Client: The target is a DUF3788 domain-containing protein from Bacillota.

Target sequence: MDIQQDSTHIPQIEDFYAVIHNKLFEKFLQAMKDIFSCEPQMEFSRCTWEYGWNMKFKKRGRNLCTLYAREQYFTLLIIIGKKEAPYLEALLPHLGNAMQEIIQETAEGNGQRWLMIDVEDEGSVYQDIWKLLALRACCYDVAESE

Starting binder: MEEIKEEFIELYKEMAKNAKDPKKFAKYVSKLWDLVLENGITGPLFEELEEEALEEIEEEKKKQ

A model of the two together, with the target as the first chain:
């Protein structure tokens, strides 16, 4: 049984790195800690689409993103909710073509987009995830609490 | 380097001031993160600049 799919044993960060085996994963973890004060929280998913352990990065009770281990890369799930949708639309012209395609190809359901972003290198996709994470972390919630 | 720190603080403050305007917020978020990535502003330096920007925002609120 793969340790990533064994709900009885919580994996360590080293176990995720053993699957991913990409130094960008370590860079991402450090950046999440430095920029958003987020440490990964291990959670086990029984969803058929992404069964197994994942890393959630939460700040003040909000999930900024979920990380899934892949071989040689990782995938981020960033959920853009209904209230963030106008901000995502405004952000589009500031993103690279690859990220724009990911966003435009993601279907909207109940005002939400569940962005599944494969992060393979330090190219434009990696550069653009930080703008999306900032949107999740710093979004319109402050303005709504007038 | 001093100019970069000042620019970070100004962009952060503009981002915060324009939180209710999606187009302006997106503009400043994009500029701030381009600055961060182009200049390697991570770790303790990022935290220091963020705290300074937040302190300046709070100081400006007290003058209101």
């Amino acid at each position: 049984m793969d340790i990533q799919q064994d709900s009885t044993h919580i994996p360590q960060i080293e176990d995720f790195y053993a699957v991913i085996h990409n130094k960008l994963f370590e860079k991402f973890l450090q950046a999440m800690k430095d920029i958003f004060s987020c440490e990964p929280q291990m959670e086990f998913s029984r969803c058929t689409w992404e069964y197994g352990w994942n890393m959630k990065f939460k700040k003040r009770g909000r999930n900024l993103c979920t990380l899934y281990a892949r071989e040689q890369y990782f995938t981020l799930l960033i959920i853009i909710g209904k209230k963030e949708a106008p901000y995502l639309e405004a952000l589009l012209p500031h993103l690279g073509n690859a990220m724009q395609e990911i966003i435009q190809e993601t279907a909207e359901g109940n005002g939400q987009r569940w962005l599944m972003i494969d992060v393979e290198d330090e190219g434009s996709v990696y550069q653009d995830i930080w703008k999306l994470l900032a949107l999740r972390a710093c979004c319109y919630d402050v303005a709504e609490s007038e | 380097m001093e100019e970069i720190k000042e620019e970070f603080i100004e962009l952060y403050k503009e981002m915060a001031k324009n939180a209710k305007d999606p187009k302006k917020f997106a503009k400043y978020v994009s500029k701030l993160w381009d600055l961060v990535l182009e200049n390697g502003i991570t770790g303790p330096l990022f935290e220091e600049l963020e705290e300074e920007a937040l302190e300046e925002i709070e100081e400006e609120k007290k003058k209101q």

Consultant: Every structure and binding effect discussed here is a computer prediction, and none is a measurement.

Client: Tighter or looser binding after P22I in the binder?

Consultant: Much looser, by prediction. P22, at the start of the binder's second helix, rests against the target's P86 and Y87. With isoleucine, the model finds no reliable binding arrangement. Proline is compact, rigid and well suited to starting a helix, so both fit and backbone shape may suffer.

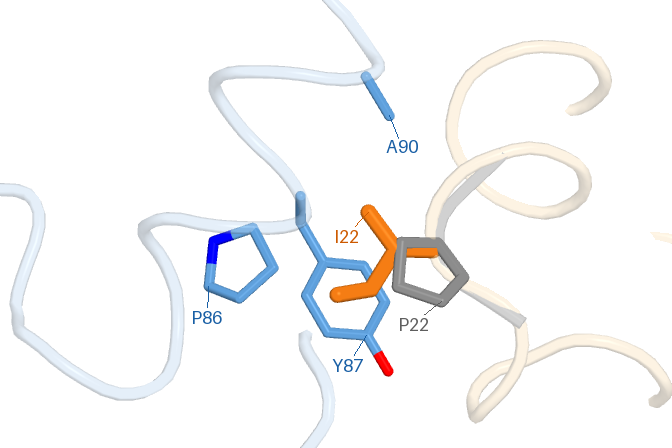
P22I laid onto the earlier design's pose near the target's P86, Y87 and A90, with the old side chain gray, the new one orange and target residues blue. Each close-up shows one of several predicted models, with close polar atoms joined by dashes; the text follows the consensus of the predictions, so the two can differ.

Client: Is binding to the target preserved in the F25Y/A26Q/S30N variant?

Consultant: No, predicted binding is reduced. Along the second helix, F25 lies against the target's Y87 and C138, A26 against A90 and L91, and S30 against H94 and K131, hydrogen bonding to that lysine. The variant's placement is uncertain. Added polar groups may suit the greasy part of this surface poorly, but no single change can be blamed.

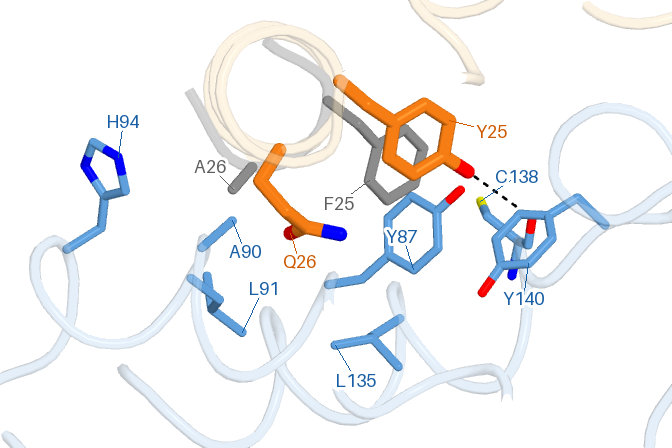
F25Y and A26Q with the target's Y87, A90, L91 and C138.

Client: Give a verdict on S30E: tighter, looser, or same binding?

Consultant: Far looser in the model. Glutamate might seem a natural partner for the target's K131, yet serine's hydrogen bond gives way to no dependable pose at all. Perhaps a longer, charged side chain is hard to accommodate beside the target's H94 and K131.

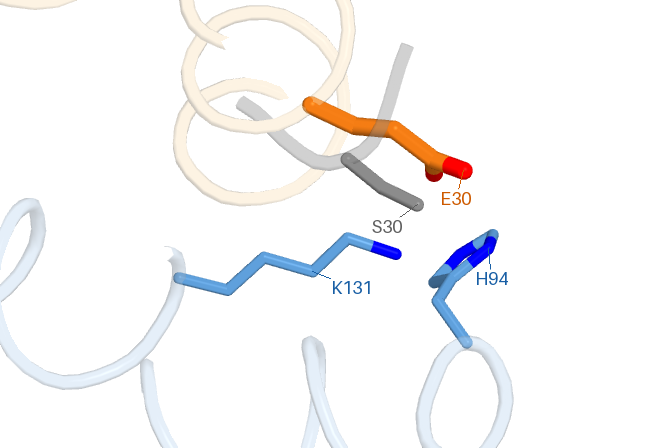
S30E beside the target's H94 and K131.

Client: Would L37P likely compromise the hold of the binder on the target?

Consultant: Yes, the predicted hold weakens. L37, late in the second helix, leans on the target's Q127 and W130, whereas the proline variant cannot be placed with confidence. Proline has less reach and no backbone NH for helical hydrogen bonding, so it probably distorts this stretch.

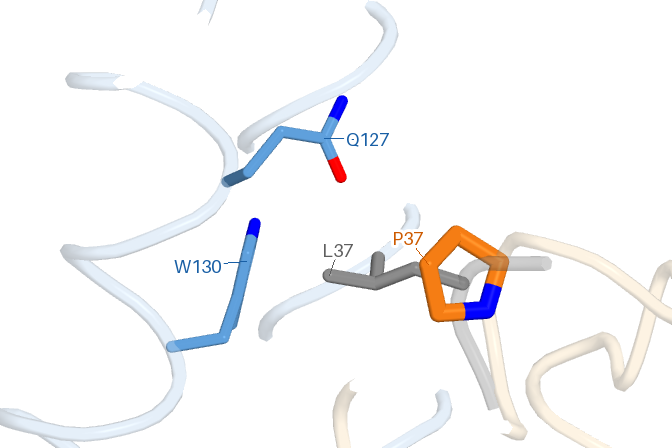
L37P laid onto the earlier design's pose near the target's Q127 and W130.

Client: Might the A26G variant be expected to bind the target more poorly?

Consultant: Yes, poorer binding is expected, and the pose becomes doubtful. Alanine's methyl group nestles against the target's A90 and L91. Glycine removes it and makes a helix more flexible, and either effect could explain the loss.

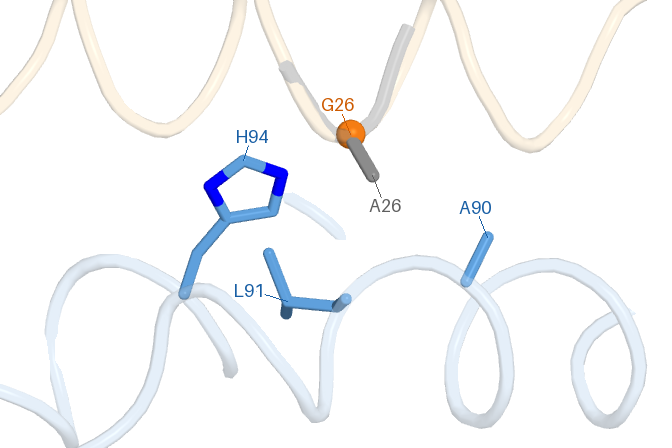
A26G near the target's A90, L91 and H94.

Client: Tighter or looser after P22F?

Consultant: The prediction is much looser. An aromatic ring could in principle stack on the target's Y87, but no convincing complex emerges to replace proline's contacts with P86 and Y87. As with isoleucine, extra hydrophobic bulk seems a poor trade for proline's shape.

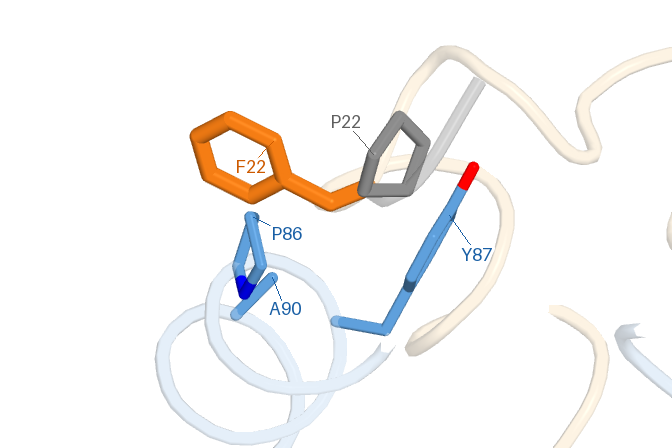
P22F beside the target's P86, Y87 and A90.

Client: Does P22M/S30N/D34Q preserve binding?

Consultant: No, computed binding falls sharply. This alters the proline facing the target's P86 and Y87 along with both polar partners of the target's K131, including the binder's D34, whose salt bridge neutral glutamine cannot make. The new pose is unresolved. Losing proline fits the earlier rounds, though the changes cannot be separated.

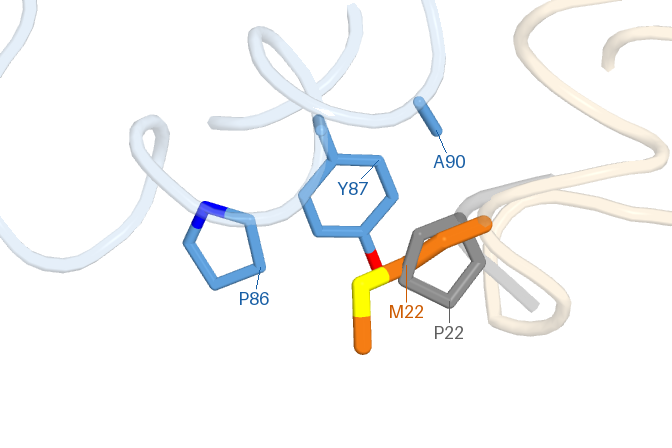
P22M beside the target's P86, Y87 and A90.

Client: Your verdict on E50K?

Consultant: Tighter, according to the prediction. E50, in the binder's third helix, only grazes the target's I35. The lysine sits near the target's K59, a like charge, so its contacts do not explain the gain. E50K enters the baseline.

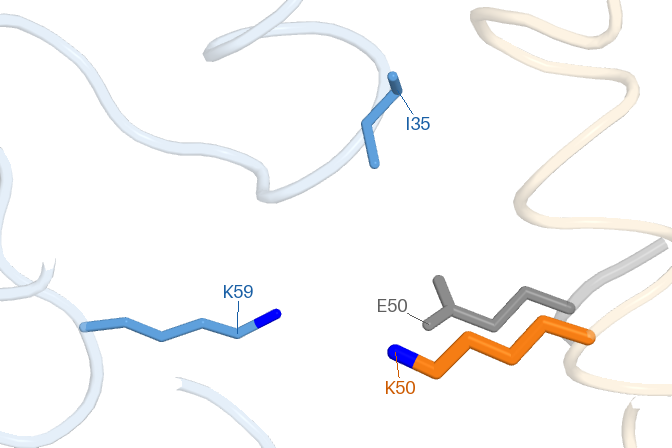
E50K with the target's I35 and K59.

Client: Would G43D likely compromise the hold?

Consultant: Unlikely; the modelled hold stays about the same. G43, at the start of the third helix, just brushes the target's D34. Aspartate settles against that residue, makes a backbone-to-backbone hydrogen bond with it, and also hydrogen bonds to the target's S37. These contacts bring no clear benefit, so the baseline keeps glycine.

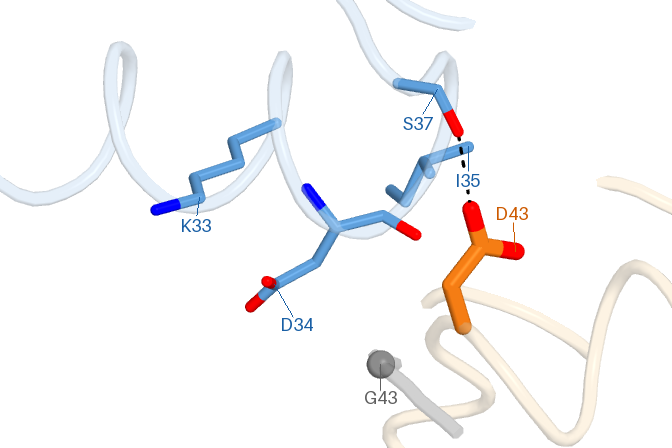
G43D near the target's D34, I35 and S37.

Client: Might A19G be expected to bind more poorly?

Consultant: No, predicted binding is similar. This residue, in the loop before the second helix, hydrogen bonds to the target's Y87 through its backbone. Glycine does so too, which suggests the methyl group matters little. Alanine stays.

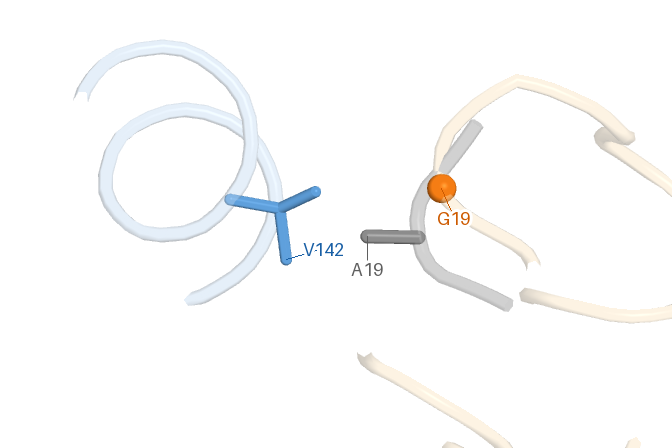
A19G with the target's V142.

Client: Tighter or looser with F25P?

Consultant: Far looser, as computed, with no trustworthy pose. Proline removes the ring that lies against the target's Y87 and C138 and may also strain the second helix. Lost packing and a disturbed backbone could both contribute.

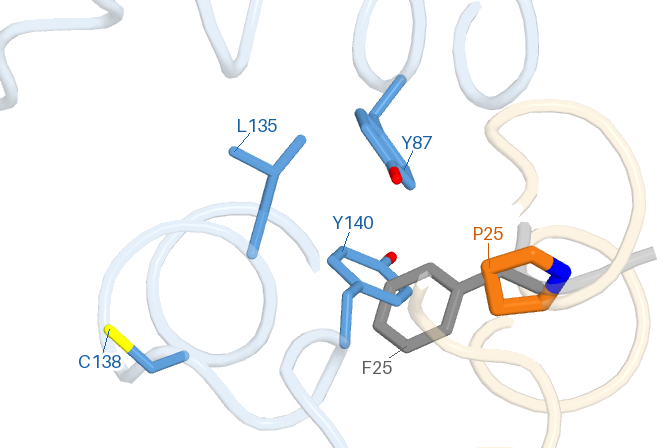
F25P near the target's Y87, L135 and C138.

Client: Is binding preserved in E6R/V29F/S30N?

Consultant: Preserved and greatly improved, the model predicts. V29, midway along the second helix, hardly reaches the target's K131 and A134, while phenylalanine packs against both, plus L91, L135 and C138. N30 keeps the contact with the target's H94 and the hydrogen bond to K131. Position 6, in the first helix, makes no lasting contact either way.

Nearby, the binder's F25 trades the target's C138 for V142, W33 leaves W130, and L37 leaves Q127. Filling a hydrophobic hollow with F29 is a plausible explanation, but this round does not isolate it. Evidently N30 can be accommodated, despite its presence in earlier weaker variants. All three changes join the baseline.

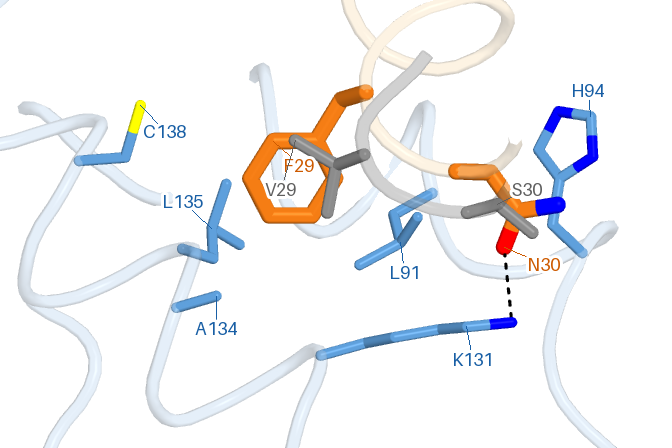
V29F and S30N among the target's L91, H94, K131, A134, L135 and C138.

Client: What is the verdict on L37W?

Consultant: Looser, by prediction. Leucine touches the target's W130, and tryptophan adds A31 and I35, but the binder's F25 loses the target's V142. The large ring may nudge the helix out of position, so touching more of the target need not help. Leucine stays.

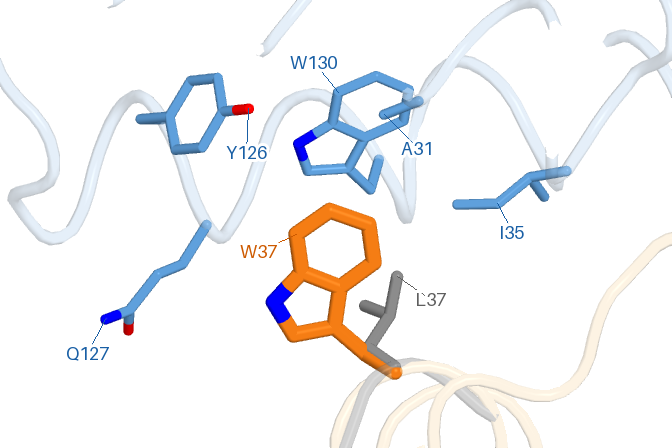
L37W near the target's A31, I35 and W130.

Client: Would G43K be likely to weaken the hold?

Consultant: Probably not; the computed hold is much the same. In the current baseline, glycine already makes the backbone hydrogen bond to the target's D34. Lysine keeps it, and the binder's T42 comes to rest on that residue, but the positive charge lands near the target's K59. These effects may cancel, and the change is not kept.

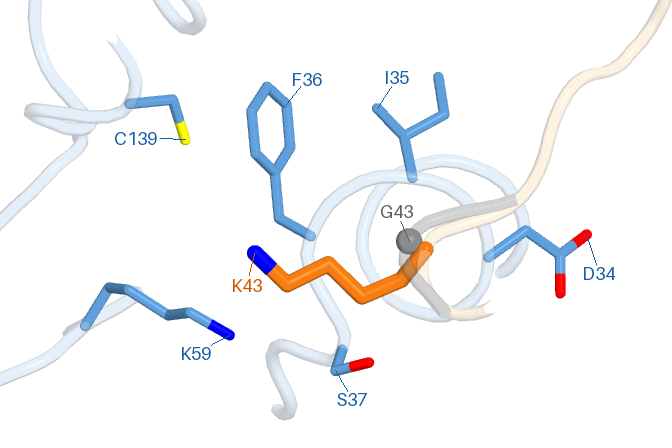
G43K near the target's D34, S37 and K59.

Client: Should we expect poorer binding from K27N?

Consultant: No, the prediction is similar. Both side chains only skim the target's H94 from the second helix, so this position seems peripheral. The binder's F25 loses the target's V142 here too, without evident cost, so that loss alone is unlikely to explain L37W. Lysine remains.

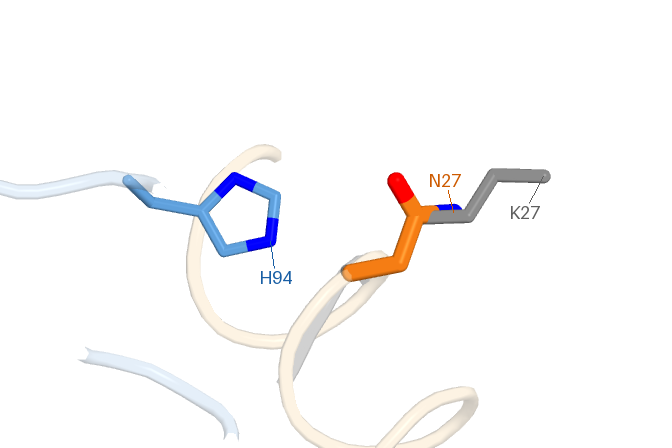
K27N beside the target's H94.

Client: Tighter or looser after G43D on the current baseline?

Consultant: Predicted to be tighter. Aspartate retains glycine's backbone hydrogen bond to the target's D34, lies against F36 and S37, hydrogen bonds to S37 and forms a salt bridge with K59. The binder's T42 also meets the target's D34. The salt bridge is absent from the earlier G43D round, so the intervening changes may position aspartate better. G43D goes into the baseline.

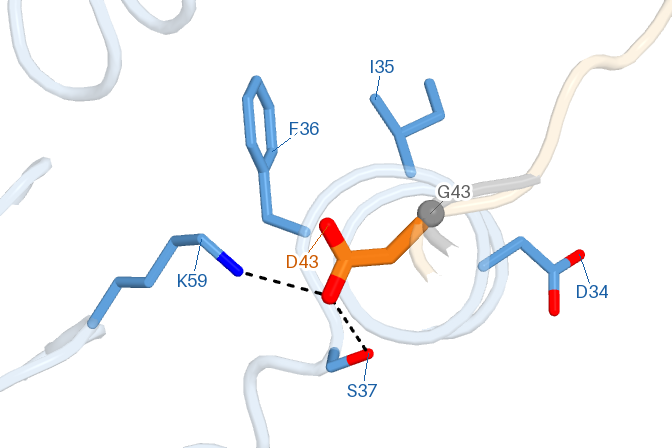
G43D with the target's D34, F36, S37 and K59.

Client: Is binding preserved with E47D?

Consultant: Yes, essentially preserved in the model. E47, in the third helix, forms a salt bridge with the target's R60, and the shorter aspartate still reaches it. The binder's W33 gains contact with the target's K131 and D43 with I35, while N30 stops packing against K131. Either acid seems adequate, and glutamate stays.

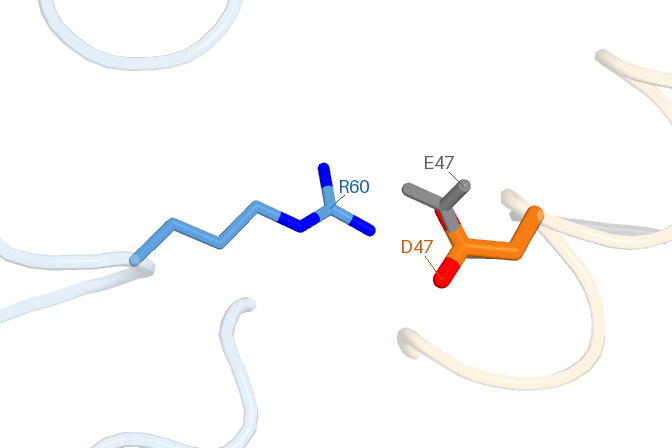
E47D opposite the target's R60.

Client: Give a verdict on A26M/F29M/N30Q.

Consultant: Much looser, the prediction says. Where alanine touches only the target's A90, M26 also reaches Y87, L91 and L135. M29 keeps the target's A134 and L135 but swaps L91 for C138, which the binder's W33 now touches too. Q30 still lies against the target's H94 and K131 but lacks the hydrogen bond. Crowding at 26, the missing ring and the lost bond are all possible causes. The baseline is unchanged.

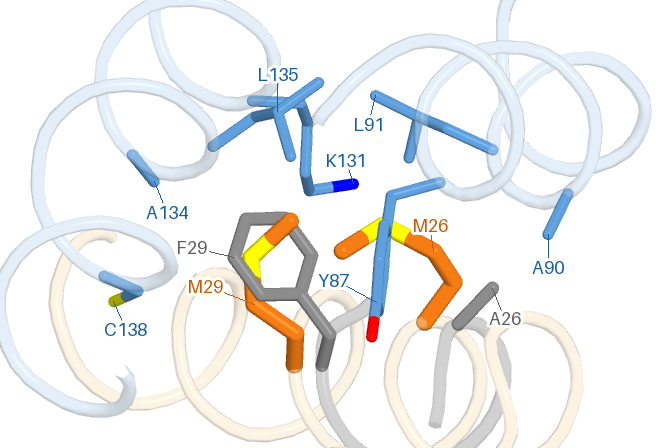
A26M and F29M among the target's Y87, A90, L91, A134, L135 and C138.

Client: Would K27Y/D43Y/I57L likely compromise the hold?

Consultant: Unlikely; the predicted hold is about the same. Y27, like lysine, scarcely meets the target's H94, and position 57 in the third helix has no persistent contact before or after. Y43 keeps the backbone bond to the target's D34 and spreads over I35, F36, S37 and K59, giving up the S37 hydrogen bond and K59 salt bridge. The binder's N30 also stops packing against the target's K131. Broader packing may offset the polar losses, though the changes are not tested separately. None is carried forward.

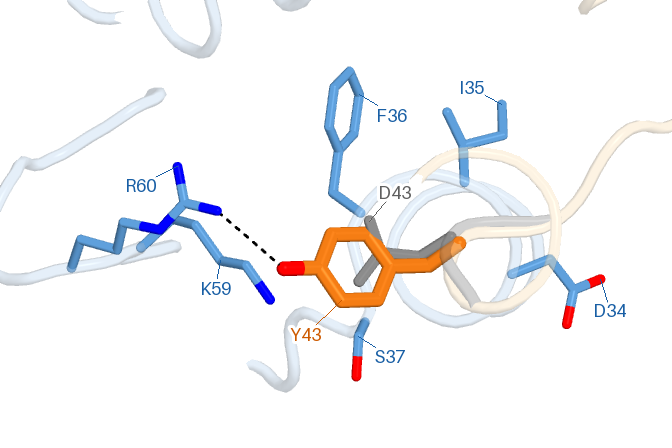
D43Y near the target's D34, I35, F36, S37 and K59.

Client: Which design is best overall?

Consultant: The one carrying E6R/V29F/S30N/G43D/E50K. It is predicted to bind far better than the start, with a confidently modelled interface.

Its sequence: MEEIKREFIELYKEMAKNAKDPKKFAKYFNKLWDLVLENGITDPLFEELKEEALEEIEEEKKKQ

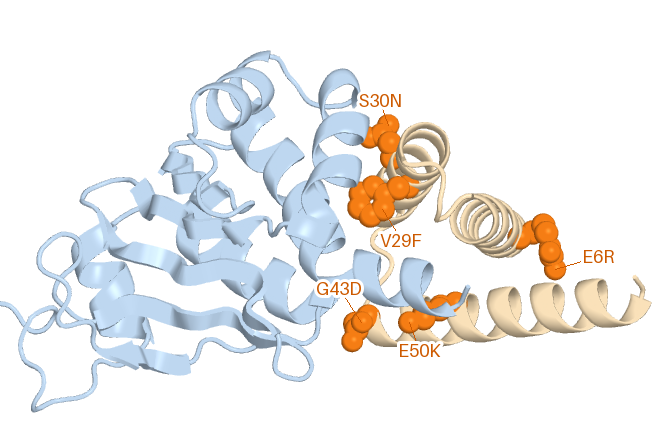
The whole final complex, with the target pale blue, the binder pale orange and side chains that differ from the start as orange spheres.

Client: What does this target want from a binder?

Consultant: The predictions favor a helix with a closely fitted hydrophobic face: proline at 22 against the target's P86 and Y87, a small alanine at 26 against A90, and leucine at 37 against W130. Aromatic rings fill the spaces between, with F25 on the target's Y87 and V142, F29 on L91, A134 and L135, and W33 on I35, F36 and A134.

Around that face, they favor matched polar groups. The binder's N30 and D34 engage the target's K131, and an acid at 47 meets R60. The binder's D43 pairs with the target's S37 and K59, though tyrosine there is tolerated in combination. The binder's K50 forms a salt bridge with the target's D141 in the final model. Positions 19 and 27 appear more forgiving.

The predictions argue against replacing P22 with larger hydrophobic residues, and against proline at 25 or 37, glycine at 26, glutamate at 30 and tryptophan at 37. Throughout, they favor side chains that fit the available space over those that simply touch more of the target.